# A nanobody against a Streptomyces tetratricopeptide repeat protein

Target sequence: MTTAVHPAVERADLLIDLKRYEEARELLARRLAEDPEDVRAWVKLARSHLGDDKDGPKALQATERALALDPEDIGALVIHAHALRAACRFPETEGILREVIRLAPDHWHGYALLADWLWRIRVIRSA

Starting nanobody: QVQLQESGGGLVQAGGSLRLSCAASGRTDGIVLDGWFRQAPGKEREFVAAVILSDGETYNADSVKGRFTISRDNAKNTVSLQMNSLKPEDTAVYYCAAFQPGEEPGHYKAYWGQGTQVTVSS

Predicted complex (target, then binder):
């Protein structure tokens, strides 16, 4: 069953796409004050921090809240992996991506994410 | 521009085998994953198999695990799908695909072939 996305979260998502990150965060903060169990709002908050200054630690705080609410949410796990990468926690990044594959083995996005990560880690180690 | 051409499709009896091949040209060094997908009439396109280019690791959808094997020949720039123990439910148009990371996290640019028909009769 799909839970309807709250209108404030939909608007915040649009603001993030327009790179209006602080406005998005303000909307999400108000939404989370009303409903701190809105997993979608936590995920978008994390995404906003990754989009702005690649603030891994703040993104991690948000994805950790999302995953405390739903530990197997694929969207939250994906953003959590990106947050770990932004915080330079690389072994944990790969671990999360392999967990996404375990949870959704028939879905190609997990494989593409892992492939992208493995390519990037080779570049980092070569530098 | 990446261009993909599938070959090797056809009609085969249940229990039989078929080998699909995908020739690629114009590939960039940004491609990180090659894959095979299939689409049966009236259904959504579904994942079949993938190979990660950086380490050669392969993955299969559960429905084809143990029966299909993806492989890549880097020298010939080709990706193949060996299909064994074919069943009527494997009937579909099979597409090869190549995936490149986009500018934003989680976004990918996909390049698709035109598809090759595989028909498995009982």
């Amino acid at each position: 069953m799909t839970t309807a996305v709250h209108p404030a979260v939909e608007r915040a998502d649009l603001l993030i796409d327009l790179k209006r990150y602080e406005e998005a965060r303000e909307l999400l903060a108000r939404r989370l004050a009303e409903d701190p169990e809105d997993v979608r709002a936590w995920v978008k908050l994390a995404r906003s921090h990754l989009g702005d200054d690649k603030d891994g630690p703040k993104a991690l705080q948000a994805t950790e809240r999302a995953l405390a609410l739903d530990p197997e949410d694929i969207g939250a796990l994906v953003i959590h992996a990106h947050a770990l990468r932004a915080a330079c926690r690389f072994p944990e990044t790969e671990g999360i991506l392999r967990e996404v594959i375990r949870l959704a083995p028939d879905h190609w996005h997990g494989y593409a994410l892992l492939a992208d990560w493995l390519w990037r880690i080779r570049v980092i180690r070569s530098a | 521009q990446v261009q993909l051409q599938e070959s090797g499709g056809g009609l085969v009896q249940a229990g039989g085998s078929l080998r699909l091949s995908c020739a690629a040209s114009g590939r960039t060094d940004g491609i990180v994953l090659d894959g095979w997908f299939r689409q049966a009439p009236g259904k959504e396109r579904e994942f079949v198999a993938a190979v990660i280019l950086s380490d050669g690791e392969t993955y299969n959808a559960d429905s084809v695990k143990g029966r299909f094997t993806i492989s890549r020949d880097n020298a010939k720039n080709t990706v193949s799908l060996q299909m064994n123990s074919l069943k009527p439910e494997d009937t579909a148009v099979y597409y090869c695909a190549a995936f490149q990371p986009g500018e934003e996290p989680g976004h990918y640019k996909a390049y698709w072939g035109q598809g090759t028909q595989v028909t498995v009769s009982s």

The site on this tetratricopeptide repeat protein is mostly helical. It runs from Trp108 through Tyr111, Ala112, Leu114 and Ala115 to Leu118 and Trp119, with Arg98, Asp106 and Asp116 among its charged residues. Both chains are numbered sequentially, without antibody numbering.

All structures and binding outcomes here are computed predictions, and none has been measured. Each mutant is built on, and compared with, the best design so far, called the template.

## CDR2 and the surface from Arg98 to Arg122

The binder's Ser54 makes a backbone hydrogen bond to target Arg122, while Tyr59 rests on target Tyr111 and Phe99 on target Trp108. Do S54K, Y59F and F99P together favour or disfavour predicted binding?

They disfavour it, and the template stays. The mutant cannot be placed reliably on the target, so its contacts are unknown. Lysine near an arginine, a lost hydroxyl and a lost aromatic ring are all possible causes.

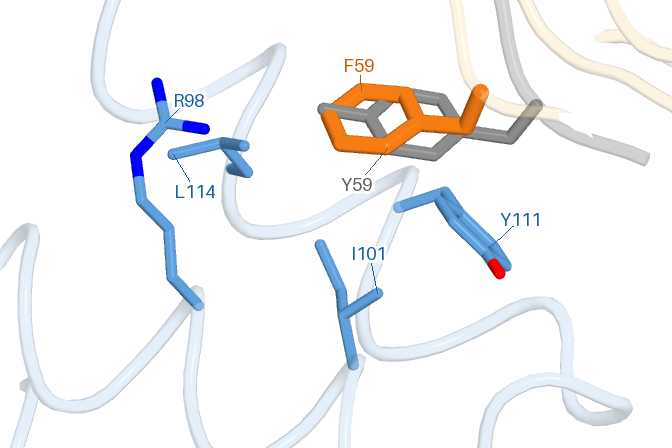
Y59F is shown near Arg98, Ile101 and Tyr111, with the old side chain gray, the new one orange and target residues blue. In every panel, a dashed line is a polar contact in that particular model; the text follows the consensus of the predictions, so the two can differ.

Binder Asp55 only grazes target Leu118 and Arg122. Does D55G impair predicted binding?

No, it improves it, and this mutant becomes the template. Gly55 makes no lasting contact, but neighbouring Ser54 now packs against Leu118, while binder Tyr108 loses a hydrogen bond to the backbone of target Leu113. Removing a charge beside a leucine, or freeing the loop to bend, may explain the gain.

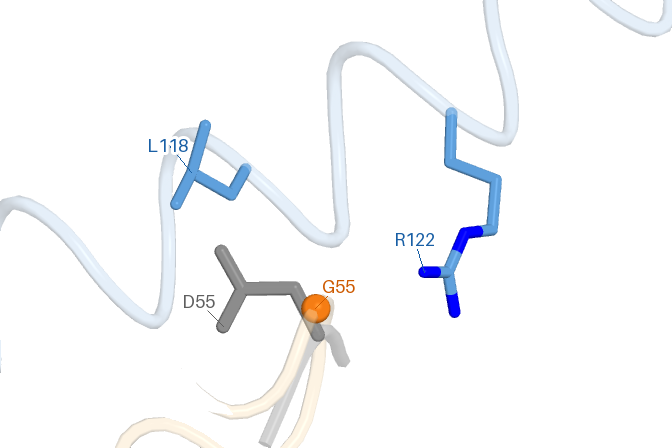
D55G is shown with target Leu118 and Arg122.

Binder Ser54 touches target Leu118 and hydrogen-bonds to Arg122. Glu57 forms a salt bridge with target Arg98, and Tyr59 hydrogen-bonds to that arginine while lying against Tyr111. Do S54V, E57D and Y59L weaken the modelled interaction?

Yes, severely, and they are dropped. No trustworthy bound arrangement emerges. The edits could disturb both links to Arg98 at once, but their separate effects cannot be read here.

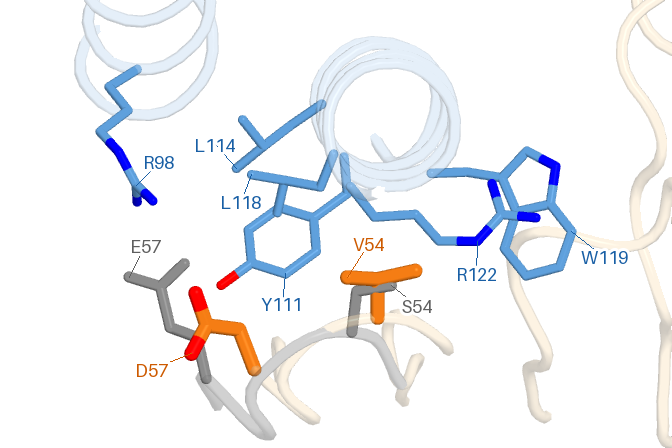
S54V and E57D are shown with target Arg98, Leu118, Trp119 and Arg122.

Binder Ile52 sits against target Leu114, Ala115 and Leu118, and Glu57 pairs with Arg98. Relative to the template, would I52M with E57D be expected to raise or lower binding?

Lower it, most likely, so neither is kept. Met52 holds Leu114 and Ala115 and trades Leu118 for Tyr111. Asp57 loses the salt bridge, and Tyr59 loses its hydrogen bond to Arg98. Aspartate, one carbon shorter than glutamate, probably cannot reach, although methionine may share the blame.

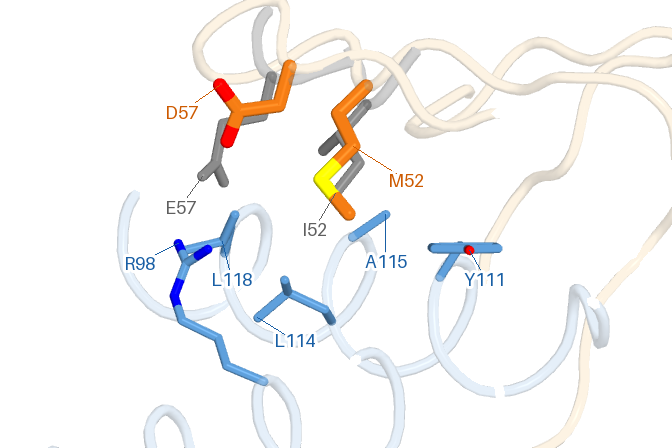
I52M and E57D are shown with target Arg98, Tyr111, Leu114, Ala115 and Leu118.

Binder Ser54 contacts target Leu118 and Arg122, whereas Glu103 in CDR3 has no stable partner. Do S54V and E103R favour or disfavour predicted binding?

They favour it, and both enter the template. Val54 gives up the hydrogen bond and packs on Leu118 and Trp119. Binder Leu53 also reaches Trp119, though Ile52 leaves Leu118 and Tyr108 leaves target Trp108. Arg103 finds no steady partner. Valine plausibly suits this greasy patch, but the change of charge at 103 may also count. The earlier loss with S54V therefore probably came from its companion edits.

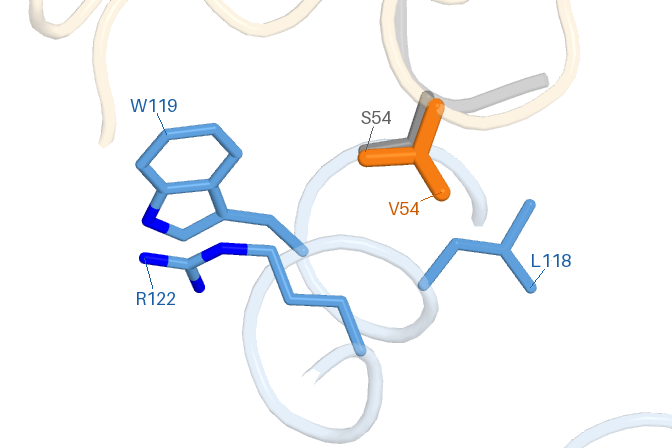
S54V is shown with target Leu118, Trp119 and Arg122.

## CDR1, CDR3 and the central helix

Neither Gly30 nor Glu104 of the binder has a steady target contact in this template. Do G30R and E104Y impair predicted binding?

No; it is left about the same, and the template is unchanged. Neither new residue engages the target, so the added bulk presumably sits in solvent.

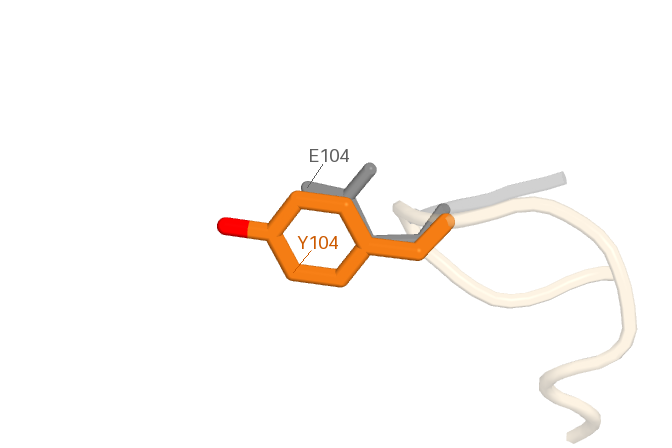
E104Y is shown, with no target residue close enough to draw.

Binder Val32 packs against target Ala115 and Trp119, and Pro101 against Asp116. Tyr108 touches target His109, Ala112, Leu113 and Asp116 and hydrogen-bonds to the Ala112 backbone. Do V32I, P101A and Y108I weaken the modelled interaction?

No, it tightens, and all three are carried forward. Ile32 adds Asp116 to its contacts, and Ala101 shifts to Trp119. Ile108 keeps Ala112, Leu113 and Asp116 but loses His109 and the hydrogen bond. The backbones of binder Gly102 and Glu104 now hydrogen-bond to target Arg120, and binder Pro105 meets Arg85. CDR3 seems to settle into a better fit, though no single edit can take the credit.

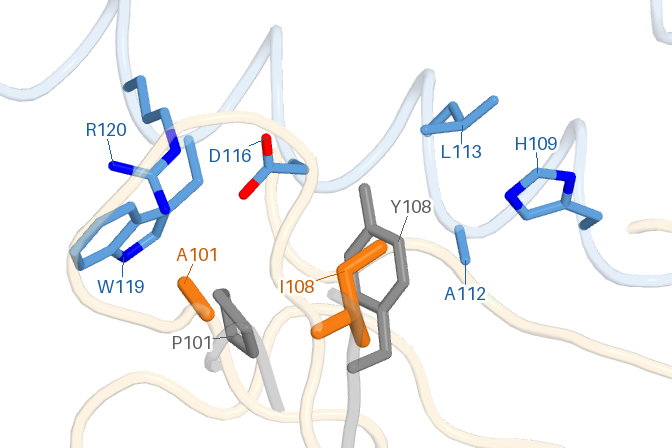
Y108I and P101A are shown with target Ala112, Leu113, Asp116, Trp119 and Arg120.

Binder Leu33 nestles against target Tyr111, Ala112 and Ala115. Relative to the template, would L33Y be expected to raise or lower binding?

Lower it sharply, most likely, and it is discarded. Tyr33 keeps Tyr111 and Ala112 but loses Ala115, and a regained hydrogen bond from Tyr59 to Arg98 does not compensate. The two alanines probably form a shallow hollow that fits leucine better than a long, rigid ring.

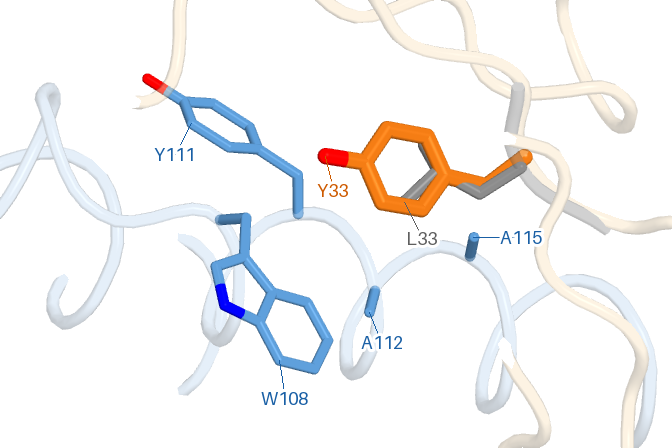
L33Y is shown with target Trp108, Tyr111, Ala112 and Ala115.

Binder Glu104 now hydrogen-bonds to target Arg120 through its backbone. Does E104Y alone favour or disfavour predicted binding?

It does neither, and Glu104 stays. Tyr104 makes the same bond, which suggests that the side chain matters little here.

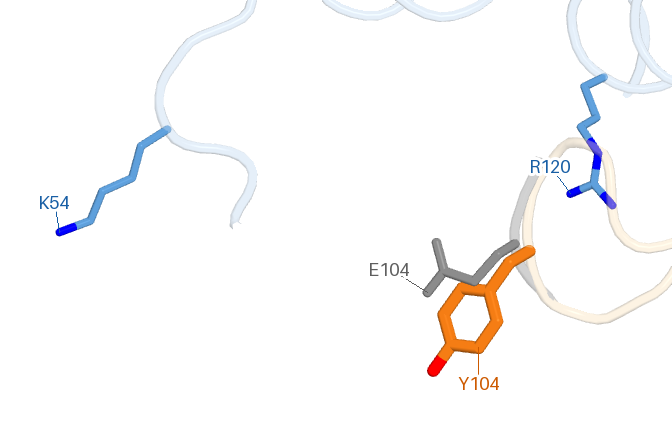
E104Y is shown with target Lys54 and Arg120.

## Around Tyr111 and Ala115

Binder Leu33 covers target Tyr111, Ala112 and Ala115, and Glu57 holds its salt bridge to Arg98. Do L33V and E57Y impair predicted binding?

Yes, heavily, and the template stands. Val33 only brushes those three residues, and Tyr57 has no lasting contact. Binder Ile52 also loses Leu114, and Ile108 loses Asp116. Valine looks too short and tyrosine cannot form a salt bridge, so either edit could be costly.

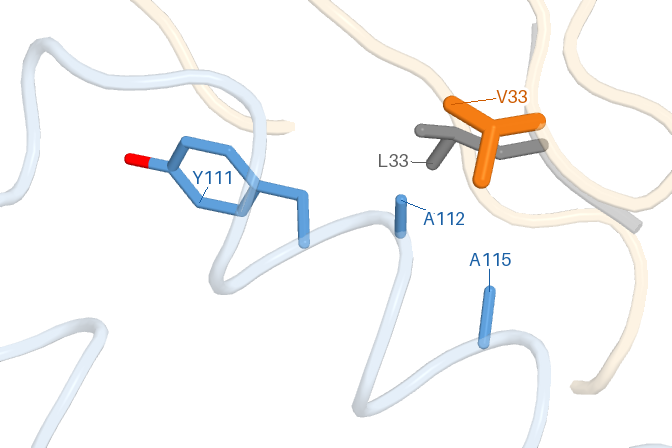
L33V is shown with target Tyr111, Ala112 and Ala115.

Binder Tyr59 lies against target Ile101 and Tyr111, the latter shared with Leu33, which also touches Ala112 and Ala115. Do L33Y and Y59L weaken the modelled interaction?

Yes, greatly, and both are rejected. This time Tyr33 loses Ala112, while Leu59 loses Ile101. The framework shifts around target Asp106: Phe47 gains a backbone hydrogen bond to it, and Glu46 replaces Asp62 as the nearby like charge. L33Y alone could account for a loss this large, so the effect of Y59L remains unclear.

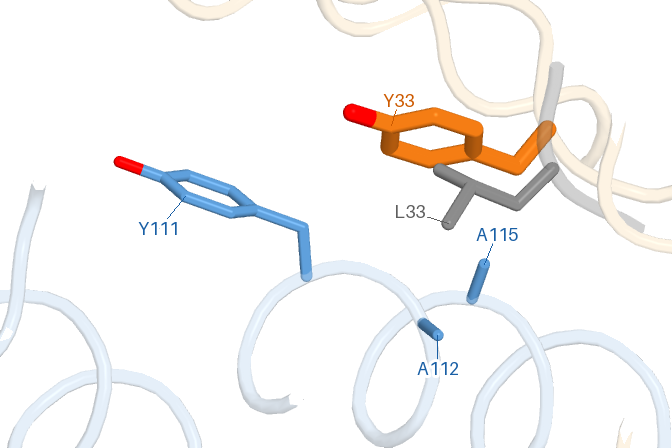
L33Y is shown beside target Tyr111, Ala112 and Ala115.

Binder Gly30 skims target Trp119, and Ala101 packs against it. Relative to the template, would G30I with A101P be expected to raise or lower binding?

Neither; binding would likely stay about the same, and the edits are not kept. Ile30 makes no steady contact, and Pro101 still meets Trp119. Since restoring proline seems harmless, P101A probably was not the main source of the earlier gain.

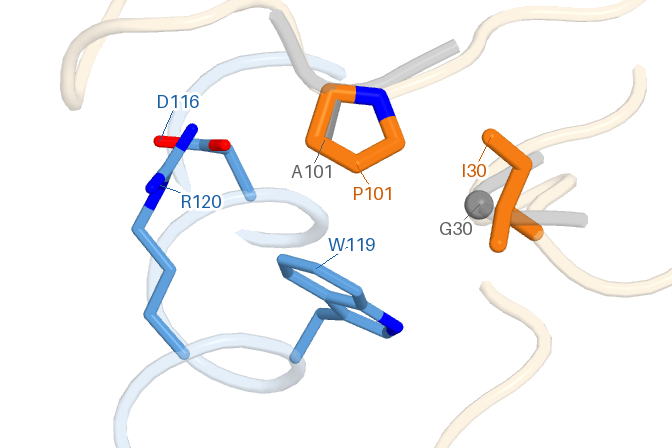
A101P and G30I are shown with target Asp116, Trp119 and Arg120.

Binder Ile52 packs against target Leu114 and Ala115. Does I52E favour or disfavour predicted binding?

It disfavours it, so isoleucine stays. Glu52 makes only glancing contact with Leu114, Ala115 and Leu118, and Tyr59 loses Ile101. New packing of binder Phe99 on Ala112 and binder Ala110 on Trp108 does not make up the difference. A carboxylate is probably costly to bury on this nonpolar patch.

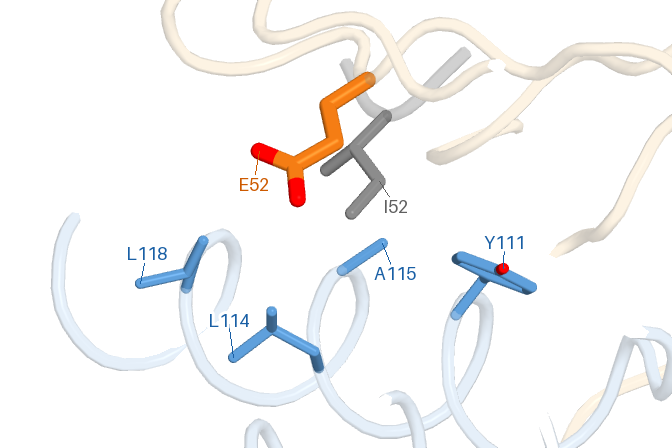
I52E is shown with target Tyr111, Leu114, Ala115 and Leu118.

## Around Asp116 and Arg120

The backbone of binder Gly102 hydrogen-bonds to target Arg120, which binder His107 scarcely reaches. Do G102L and H107D impair predicted binding?

No; it is left intact but no better, and the template remains. Leu102 keeps the backbone bond, and Asp107 stays at the fringe of Arg120. An opposite charge apparently adds little without a close approach.

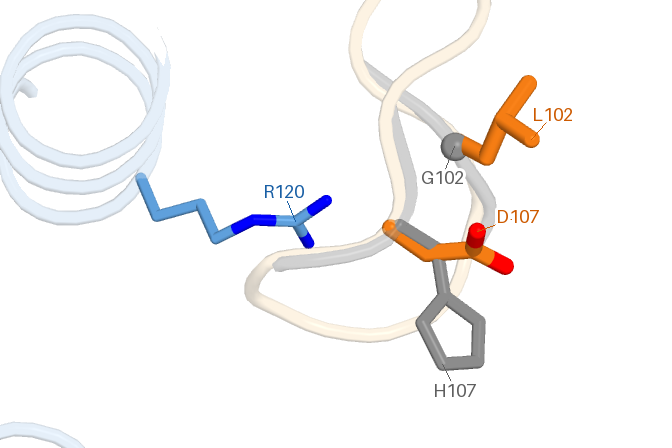
G102L and H107D are shown with target Arg120.

Binder Ile32 touches target Ala115, Asp116 and Trp119, Tyr59 touches Ile101 and Tyr111, and the Gly106 backbone hydrogen-bonds to Asp116. Do I32A, Y59L and G106D weaken the modelled interaction?

Yes, markedly, and none is kept. Ala32 loses Asp116, and Leu59 loses Ile101. The binder's new Asp106 loses the hydrogen bond and merely grazes target His82, while binder Pro105 leaves Arg120. Smaller side chains probably thin the packing, and an added acid may be repelled by Asp116, but the three effects cannot be separated.

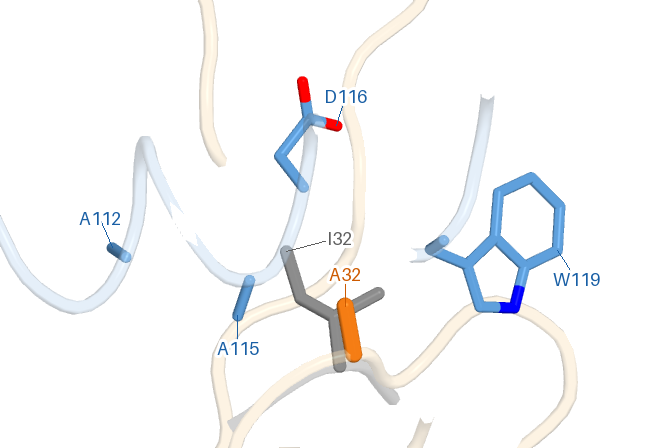
I32A is shown with target Ala112, Ala115, Asp116 and Trp119.

## What the target wants

The best design carries V32I, S54V, D55G, P101A, E103R and Y108I. It is predicted to bind far better than the starting nanobody, with moderate confidence in the modelled interface.

Best design: QVQLQESGGGLVQAGGSLRLSCAASGRTDGIILDGWFRQAPGKEREFVAAVILVGGETYNADSVKGRFTISRDNAKNTVSLQMNSLKPEDTAVYYCAAFQAGREPGHIKAYWGQGTQVTVSS

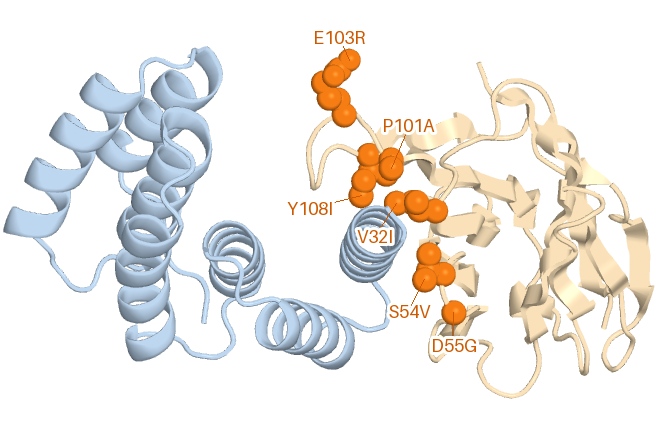
The whole final complex is shown with the target pale blue, the binder pale orange and the side chains that differ from the start as orange spheres.

The predictions favour medium-sized aliphatic side chains along the target's helical face: Leu33 over Tyr111, Ala112 and Ala115, and Ile52 on Leu114 and Ala115. Binder Ile32, Val54 and Ile108 extend this packing to Leu113, Leu118 and Trp119, although each arrived with other edits. Binder Phe37 and Phe99 cover target Trp108, and glycine is preferred to aspartate at 55.

At the edge, the models favour Glu57 reaching target Arg98 and Tyr59 spanning Ile101 and Tyr111. Every mutant altering either fares worse, though neither is changed alone. CDR3 holds Arg120 and Asp116 largely through its backbone, and binder positions 30, 101, 102, 104 and 107 tolerate the replacements tried.

The clearest things to avoid are tyrosine at binder position 33 and an acid at 52. With less certainty, the predictions also argue against shrinking residues 32, 33, 57 or 59, and against replacing Gly106 with an acid.